# Mutating a minibinder against a bacterial flavin reductase like domain-containing protein

Target sequence: MFSTTTKLDSSCHKQPRPTALLSVANNIMPLSWHMPVSKSPLCYAICVRDENKSYDLLHINEQFALNFLDFSYIEAFEKSGSEHGGDKFKSTGLTPKKAQTINATLIEEAYMIYECRVIDILNYGDHDVFISEVTMIHNKDVKDVKPILFTGEGYYETTSQNPQRVPRREDG

Starting binder: MTEKEKILELLKELNKKHRGNSKRYRAIKLLEIRLRSSEDKDIMEQFELNLDEIAEEISELAKESPEFAIDFAEGKGKVKEALN

Folding the sequences together gives this model.
């Protein structure tokens, strides 16, 4: 039996979201609302709420990075979202890293980083959608990454580390 | 309402009408953000400085859309009336 509603459920237990630390200028914050947009050209989108400090920074700088961290960094990850103002690298203990193509501070501890330049901004509510072109990918050769997944307010999980292969048939 | 708050409200109204065009939305939103971070003292001077920084972009948007041109000019007039 289905129940129905038009209200967004704040509990995401049924729709886990891979979550990165968003870098804009020197600010970092957790961000779960992001998606790939295009392979060629390589484009990526993020959605940022108009109450976040990074919202204003994104409109001014139009450049950002997504830093994907292993679940072992969950304490630093949570602290980046709960503290406002000040030097977030000092308070989280994360190590600043210089970007190659944009003006934003990256995170050395990430296993993967996308550097992005905003090419379009859309608004249909309390979040802006920032469409970007990916200008650089940093990738570490690491195994057994435990991604950080948002599963509800105050809750993060990772994968089971037991991947199941489902063969895909490719025609032509 | 303070003079700054009046100007921000006018920019928000303009932006709500034009948010369907991303270039218009982005230009007015940037102006709103920079004014919001400005000191209340000398707010009209800050408004004019920020307008000068985007003047060419605003001019191109006005050429593309007579509706935007009229709304933007009307908004500027309301800002000047609020401060005089």

All structures and outcomes here are computed, so experiments might tell a different story.

## Mutant 1

With binder Arg19 to Val and Arg26 to Val, predicted recognition of the target is poorer than in the starting design, our baseline. Arg19, in a loop, hydrogen bonds to target Asn123 and rests against Tyr124. Binder Arg26, on helix 2, forms salt bridges with target Glu62 and Asp120 and touches Ile121. Valine is short and uncharged, so lost polar contacts are a likely cause, though the mutant cannot be placed reliably on the target.

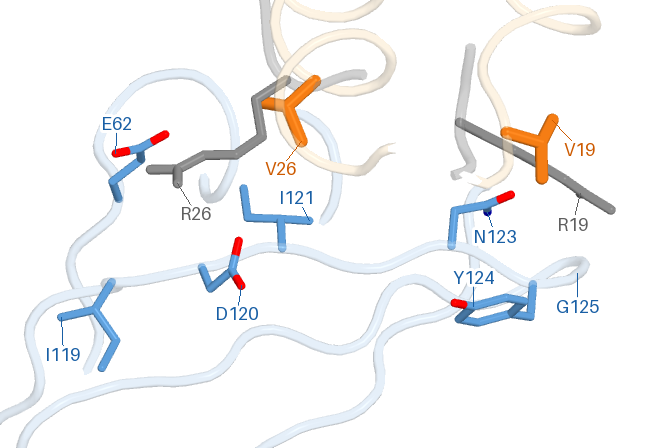
Arg19 to Val and Arg26 to Val on the baseline pose, with old side chains gray, new ones orange, and target residues including Glu62, Asp120 and Asn123 blue. Here and below, any dashes link polar atoms that lie close in one sampled model; only those that persist from model to model count as bonds in the text.

## Mutant 2

My read on binder Tyr25 to Arg with Lys76 to Leu is a predicted loss in affinity. Tyr25, on helix 2, hydrogen bonds to target Tyr55 and Asp128 and lies against Asn123 and Asp128. Binder Lys76, on helix 4, has no lasting contact with the target. The mutant's binding geometry is uncertain, and the contacts do not reveal which mutation is responsible.

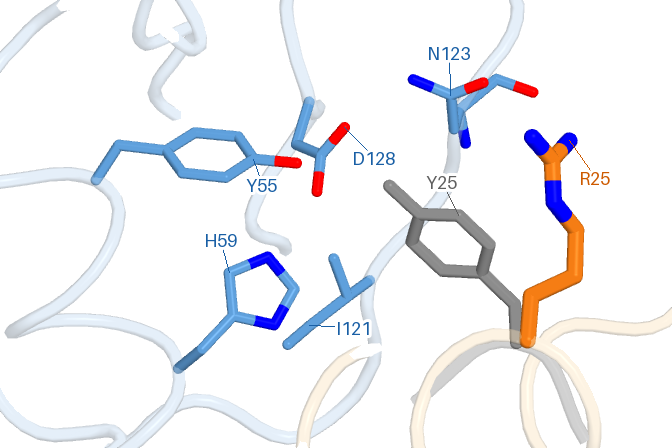
Tyr25 to Arg on the baseline pose, near target Tyr55, Asn123 and Asp128.

## Mutant 3

If Tyr25 to Ser and Arg36 to His are applied to the binder, binding is expected to go down. Arg36, further along helix 2, makes a salt bridge with target Asp56. No dependable pose emerges, but histidine, shorter and mostly neutral, probably cannot keep that pairing. Serine is also unlikely to reach the tyrosine's partners.

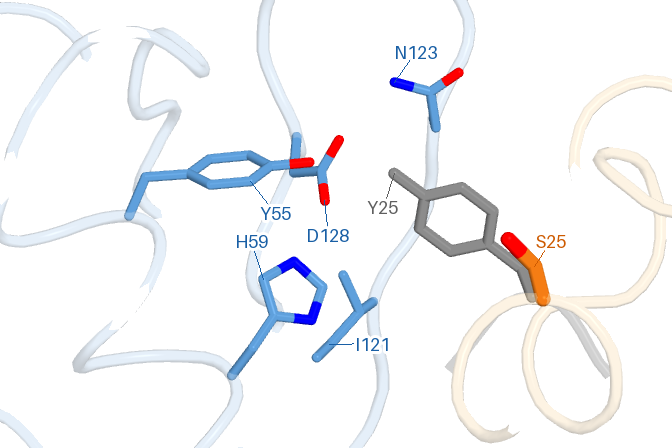
Tyr25 to Ser on the baseline pose, near target Tyr55 and Asp128.

## Mutant 4

A binder carrying Tyr25 to Lys and Arg26 to Leu underperforms the baseline in predicted binding. Its new contacts are unresolved. Leucine could suit target Ile121, but it offers no charge to Glu62 or Asp120, and a lysine one position away on the binder apparently does not compensate.

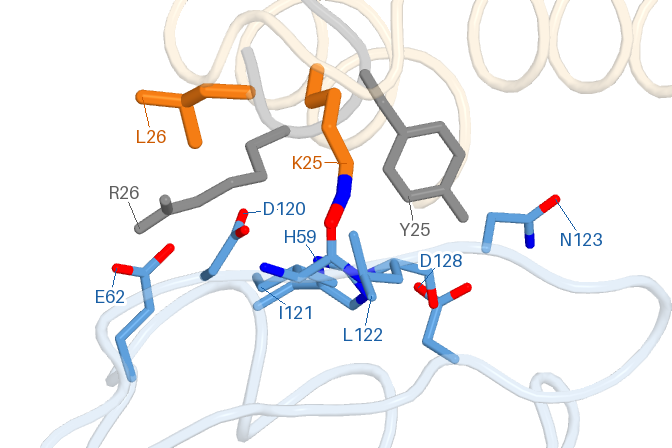
Tyr25 to Lys and Arg26 to Leu, with target Glu62, Asp120 and Asp128.

## Mutant 5

With binder Ser22 to Val and Tyr25 to Phe, modelled recognition is weaker. Both helix 2 mutations remove a hydroxyl group: the serine hydrogen bonds to target Asp120, and the tyrosine to target Tyr55 and Asp128. The mutant has no clear placement, but giving up those bonds with no polar replacement may explain the loss.

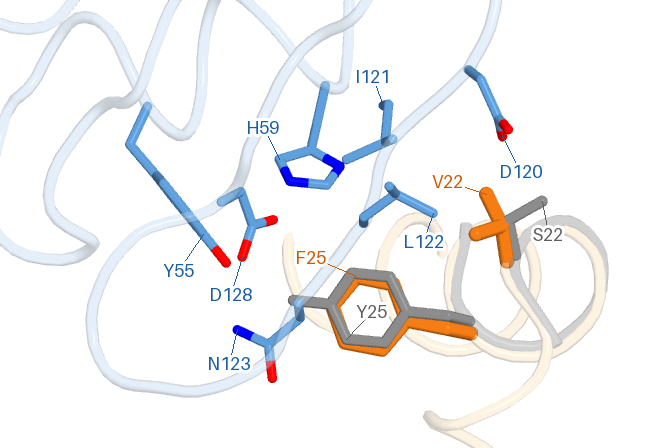
Ser22 to Val and Tyr25 to Phe on the baseline pose, near target Tyr55, Asp120 and Asp128.

## Mutant 6

For binder Arg26 to Asn with Lys29 to Phe, the prediction reads as a drop in affinity. Lys29, on helix 2, lies against target His59, where a rigid ring may fit less easily than a flexible chain. Asparagine lacks the reach and charge behind the arginine's salt bridges. Without a trustworthy pose, both explanations remain inferences.

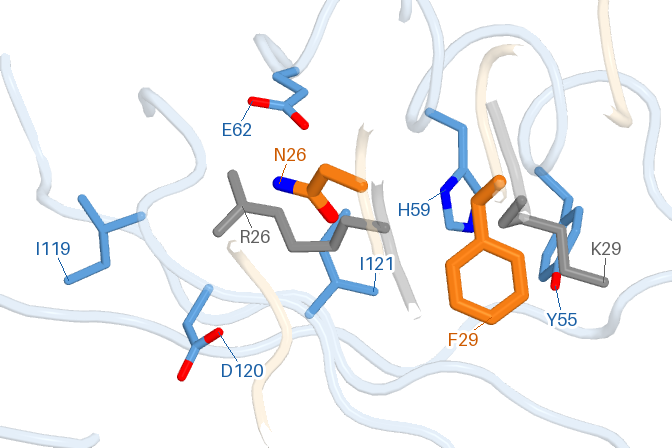
Arg26 to Asn and Lys29 to Phe on the baseline pose, near target His59, Glu62 and Asp120.

## Mutant 7

Change binder Arg19 to Leu and Tyr25 to Glu, and computed binding falls. Leucine's side chain cannot reproduce the hydrogen bond to target Asn123, while glutamate would bring a negative charge near target Asp128. Either could hurt, although where this mutant sits is unclear.

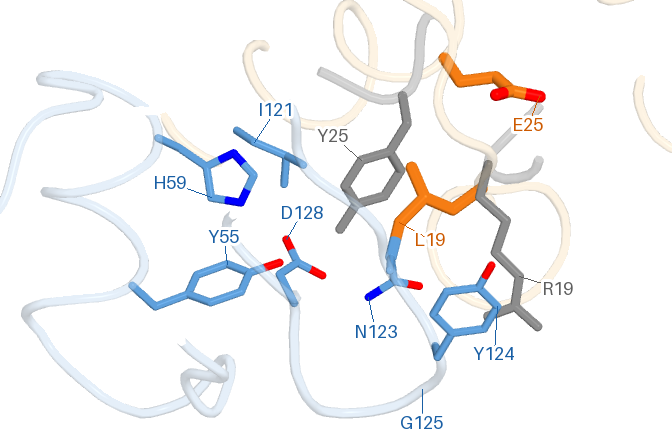
Arg19 to Leu and Tyr25 to Glu, with target Asn123, Tyr124 and Asp128.

## Mutant 8

The binder with Arg19 to Thr and Ile33 to Arg trails the baseline in predicted binding. Ile33, on helix 2, nestles against target Asp56, His59 and Ile60. Arginine might seem a good partner for that aspartate, but no convincing complex supports the idea. It may crowd the patch, and threonine may be too short to reach target Asn123.

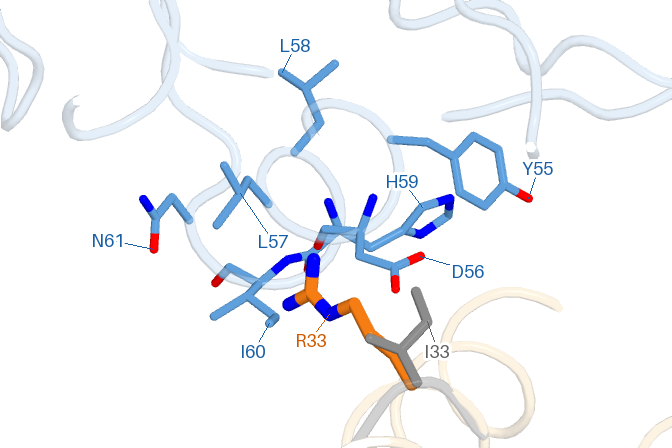
Ile33 to Arg on the baseline pose, near target Asp56, His59 and Ile60.

## Mutant 9

With binder Arg26 to Glu, Leu30 to Phe and Arg36 to Tyr, predicted recognition is poorer. The pose is indeterminate, but the baseline suggests several risks along helix 2. Glutamate would face the acidic target residues Glu62 and Asp120, phenylalanine adds bulk where leucine meets target Ile60, and tyrosine cannot form the salt bridge to target Asp56.

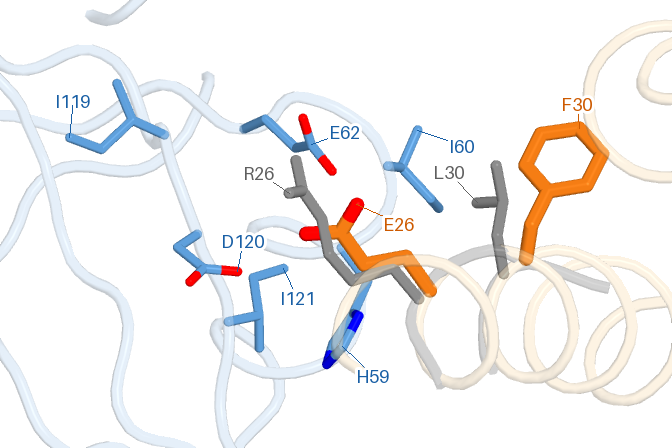
Arg26 to Glu and Leu30 to Phe on the baseline pose, near target Ile60, Glu62 and Asp120.

## Mutant 10

I read binder Ser22 to Lys with Arg36 to Tyr as a loss in modelled affinity. Lysine complements target Asp120 in charge, but may be too long for a spot that serine already reaches. Tyrosine again removes the charge opposite target Asp56. The mutant settles into no clear pose, and the starting design remains the baseline.

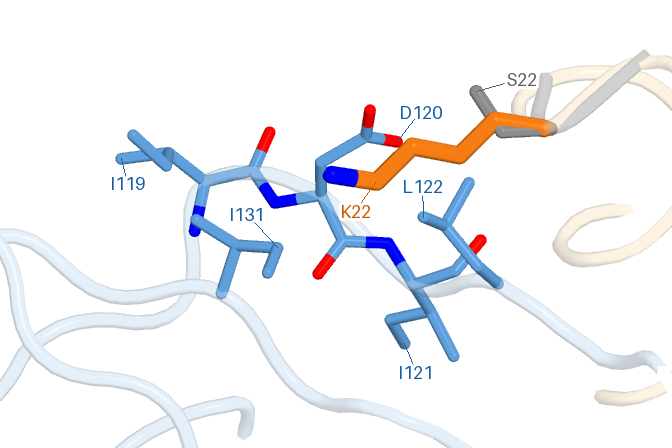
Ser22 to Lys on the baseline pose, near target Asp120 and Ile121.

## Mutant 11

If Tyr25 to Arg and Asp42 to Glu are applied to the binder, predicted binding goes up sharply. Asp42, on helix 3, has no steady partner, whereas the longer glutamate forms a salt bridge with target Lys53 and packs against Lys53 and Leu57. Binder Arg25 gives up the tyrosine's hydrogen bonds and only grazes target Asn123.

The pose also shifts. Binder Arg26 leaves target Asp120 and Ile121, leans on Glu62, and hydrogen bonds to the backbone of His59 and Ile60. Binder Arg19 loses its hydrogen bond to target Asn123. Since Tyr25 to Arg also appears in mutant 2, the glutamate is the likelier driver, but neither mutation is tested alone. Both enter the new baseline.

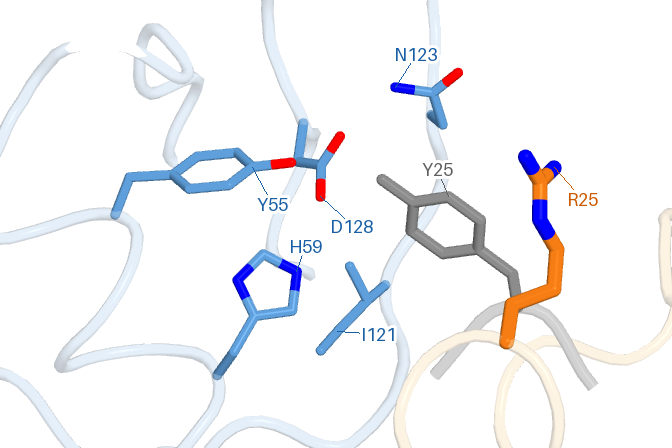
Tyr25 to Arg, with target Tyr55, Asn123 and Asp128.

## Mutant 12

The binder with Arg24 to Ile and Ala62 to Val falls far short of the baseline in predicted binding. Neither Arg24 on helix 2 nor Ala62 on helix 3 consistently touches the target, and the mutant cannot be positioned with confidence, so contacts do not explain the result. Both replacements branch near the backbone, which may unsettle the binder's helices.

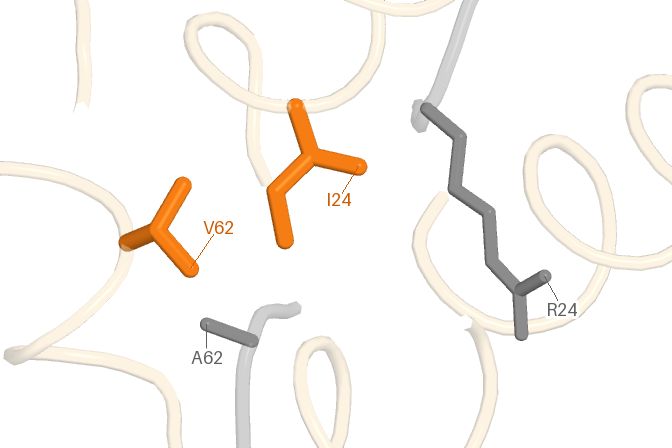
Arg24 to Ile and Ala62 to Val, with no target residue close enough to draw.

## Mutant 13

With binder Ser38 to Pro, Lys76 to Leu and Lys80 to Ile, predicted recognition is better. Position 38 is in a loop and the others are on helix 4, and none holds a target contact before or after. Binder Ser37 even loses a hydrogen bond to target Asp56, leaving the gain unexplained by contacts. Proline may stiffen the loop between helices 2 and 3. All three mutations are carried forward.

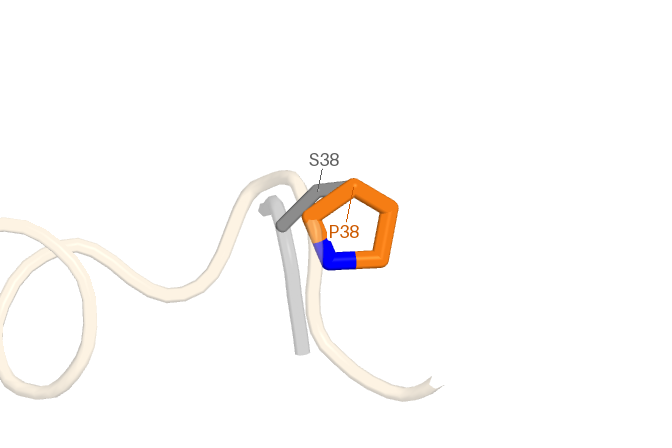
Ser38 to Pro, with no target residue in drawing range.

## Mutant 14

My read on binder Glu3 to Leu with Lys4 to Glu is a large predicted loss in affinity. These helix 1 residues make no persistent target contact, and the mutant's placement is unreliable, so the interface offers no explanation. The altered charges might disturb the binder's own fold.

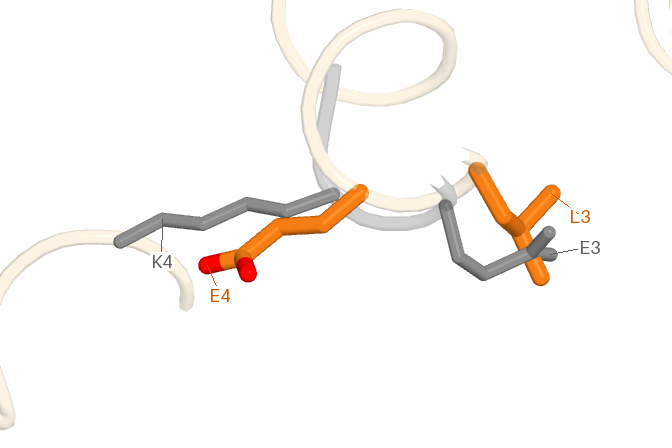
Glu3 to Leu and Lys4 to Glu, with no target residue near enough to show.

## Mutant 15

Change binder Lys41 to Pro and Leu51 to Lys, and binding is expected to rise. Neither helix 3 position engages the target steadily in either form. Nearby, binder Ile43 gains packing against target Leu57, while binder Glu42 loses a hydrogen bond to the backbone of target Asn26. Proline often suits the start of a helix and may adjust how this one meets the target, though the lysine could also contribute. Both mutations join the baseline.

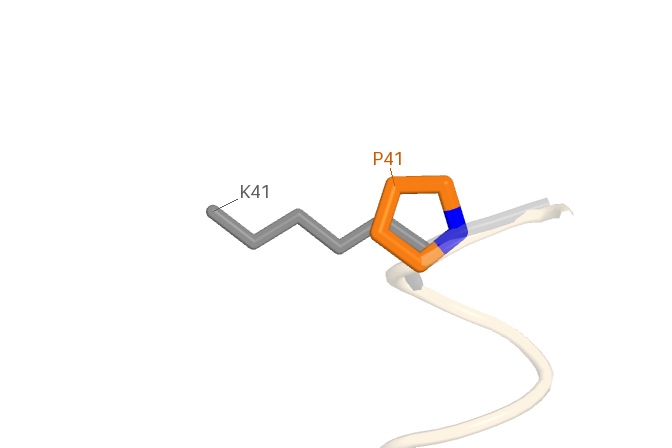
Lys41 to Pro, with no target residue close enough to draw.

## Mutant 16

The binder with Arg25 to Ala, Lys29 to Arg and Ile33 to Leu greatly underperforms the baseline in computed binding. In the baseline, Arg25 rests on target Asn123, binder Lys29 on target Tyr55 and His59, and binder Ile33 on target Asp56 and His59. The new contacts cannot be established. Alanine removes most of a side chain, and the other mutations change shape while keeping chemistry, so poorer packing is plausible.

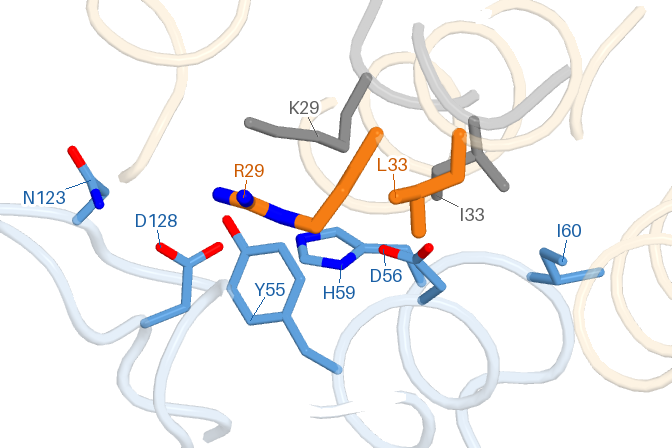
Lys29 to Arg and Ile33 to Leu on the baseline pose, near target Tyr55, Asp56 and His59.

## Mutant 17

With binder Lys29 to Met, Leu30 to Asp and Glu42 to Asp, predicted recognition is far poorer. No firm pose results, but aspartate at position 30 would put a charge where leucine covers target His59 and Ile60. Shortening binder Glu42 probably costs the salt bridge to target Lys53, and methionine removes the charge beside target Tyr55 and His59. These effects cannot be separated, and the baseline stands.

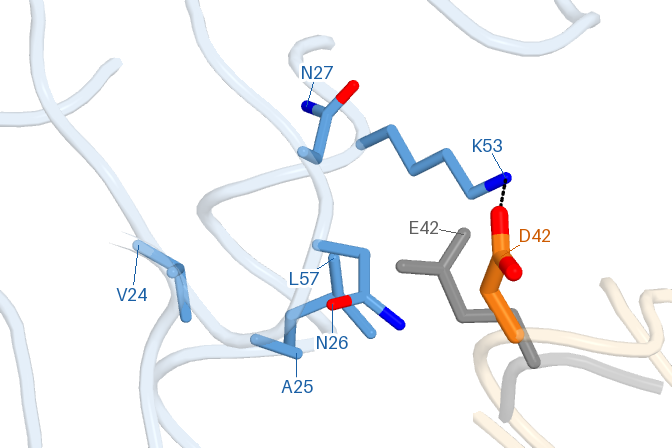
Glu42 to Asp, with target Asn26, Lys53 and Leu57.

## What this target wants from a binder

The best design is mutant 15, which retains the mutations of mutants 11 and 13. It has a confidently modelled interface and is predicted to bind far better than the start.

Final binder: MTEKEKILELLKELNKKHRGNSKRRRAIKLLEIRLRSPEDPEIMEQFELNKDEIAEEISELAKESPEFAIDFAEGLGKVIEALN

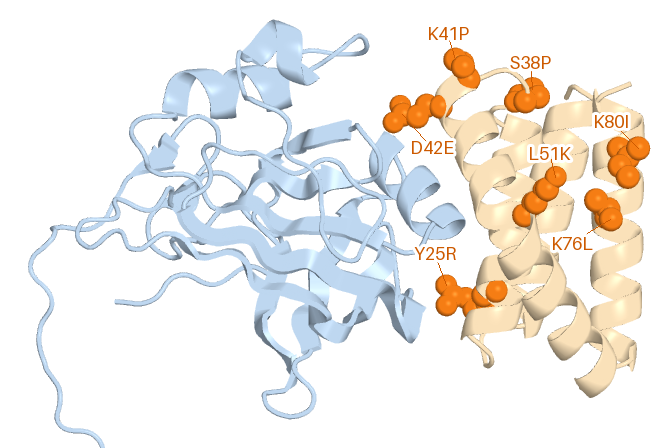
The final complex, with the target pale blue, the binder pale orange, and side chains that differ from the start as orange spheres.

The predictions favor close packing around the target helix that carries Leu57, His59 and Ile60. Binder helix 2 supplies nonpolar Leu30 and Ile33 and the long chain of Lys29, while helix 3 adds nonpolar Ile43 and Phe47. Binder Gln46 and Asn50 extend this surface to target Asn61, the glutamine through a hydrogen bond.

Around that patch, they favor complementary charges with enough reach: binder Arg26 for target Glu62, binder Arg36 for target Asp56, and binder Asp40 and Glu42 for target Lys53. The binder's small, polar Ser22 serves target Asp120, and its Arg19 and Arg25 meet target Asn123 through a backbone hydrogen bond and packing, respectively. Binder Glu53 and Glu57 lie near target Glu62, a possible repulsion that remains untested.

The predictions disfavor combinations that strip those salt bridges, remove the hydroxyl at binder position 22, or put charge at positions 30 and 33. They favor designs with prolines around the start of helix 3, although other mutations away from the interface accompany large losses. Because every mutant combines mutations, each preference for a single position is an inference.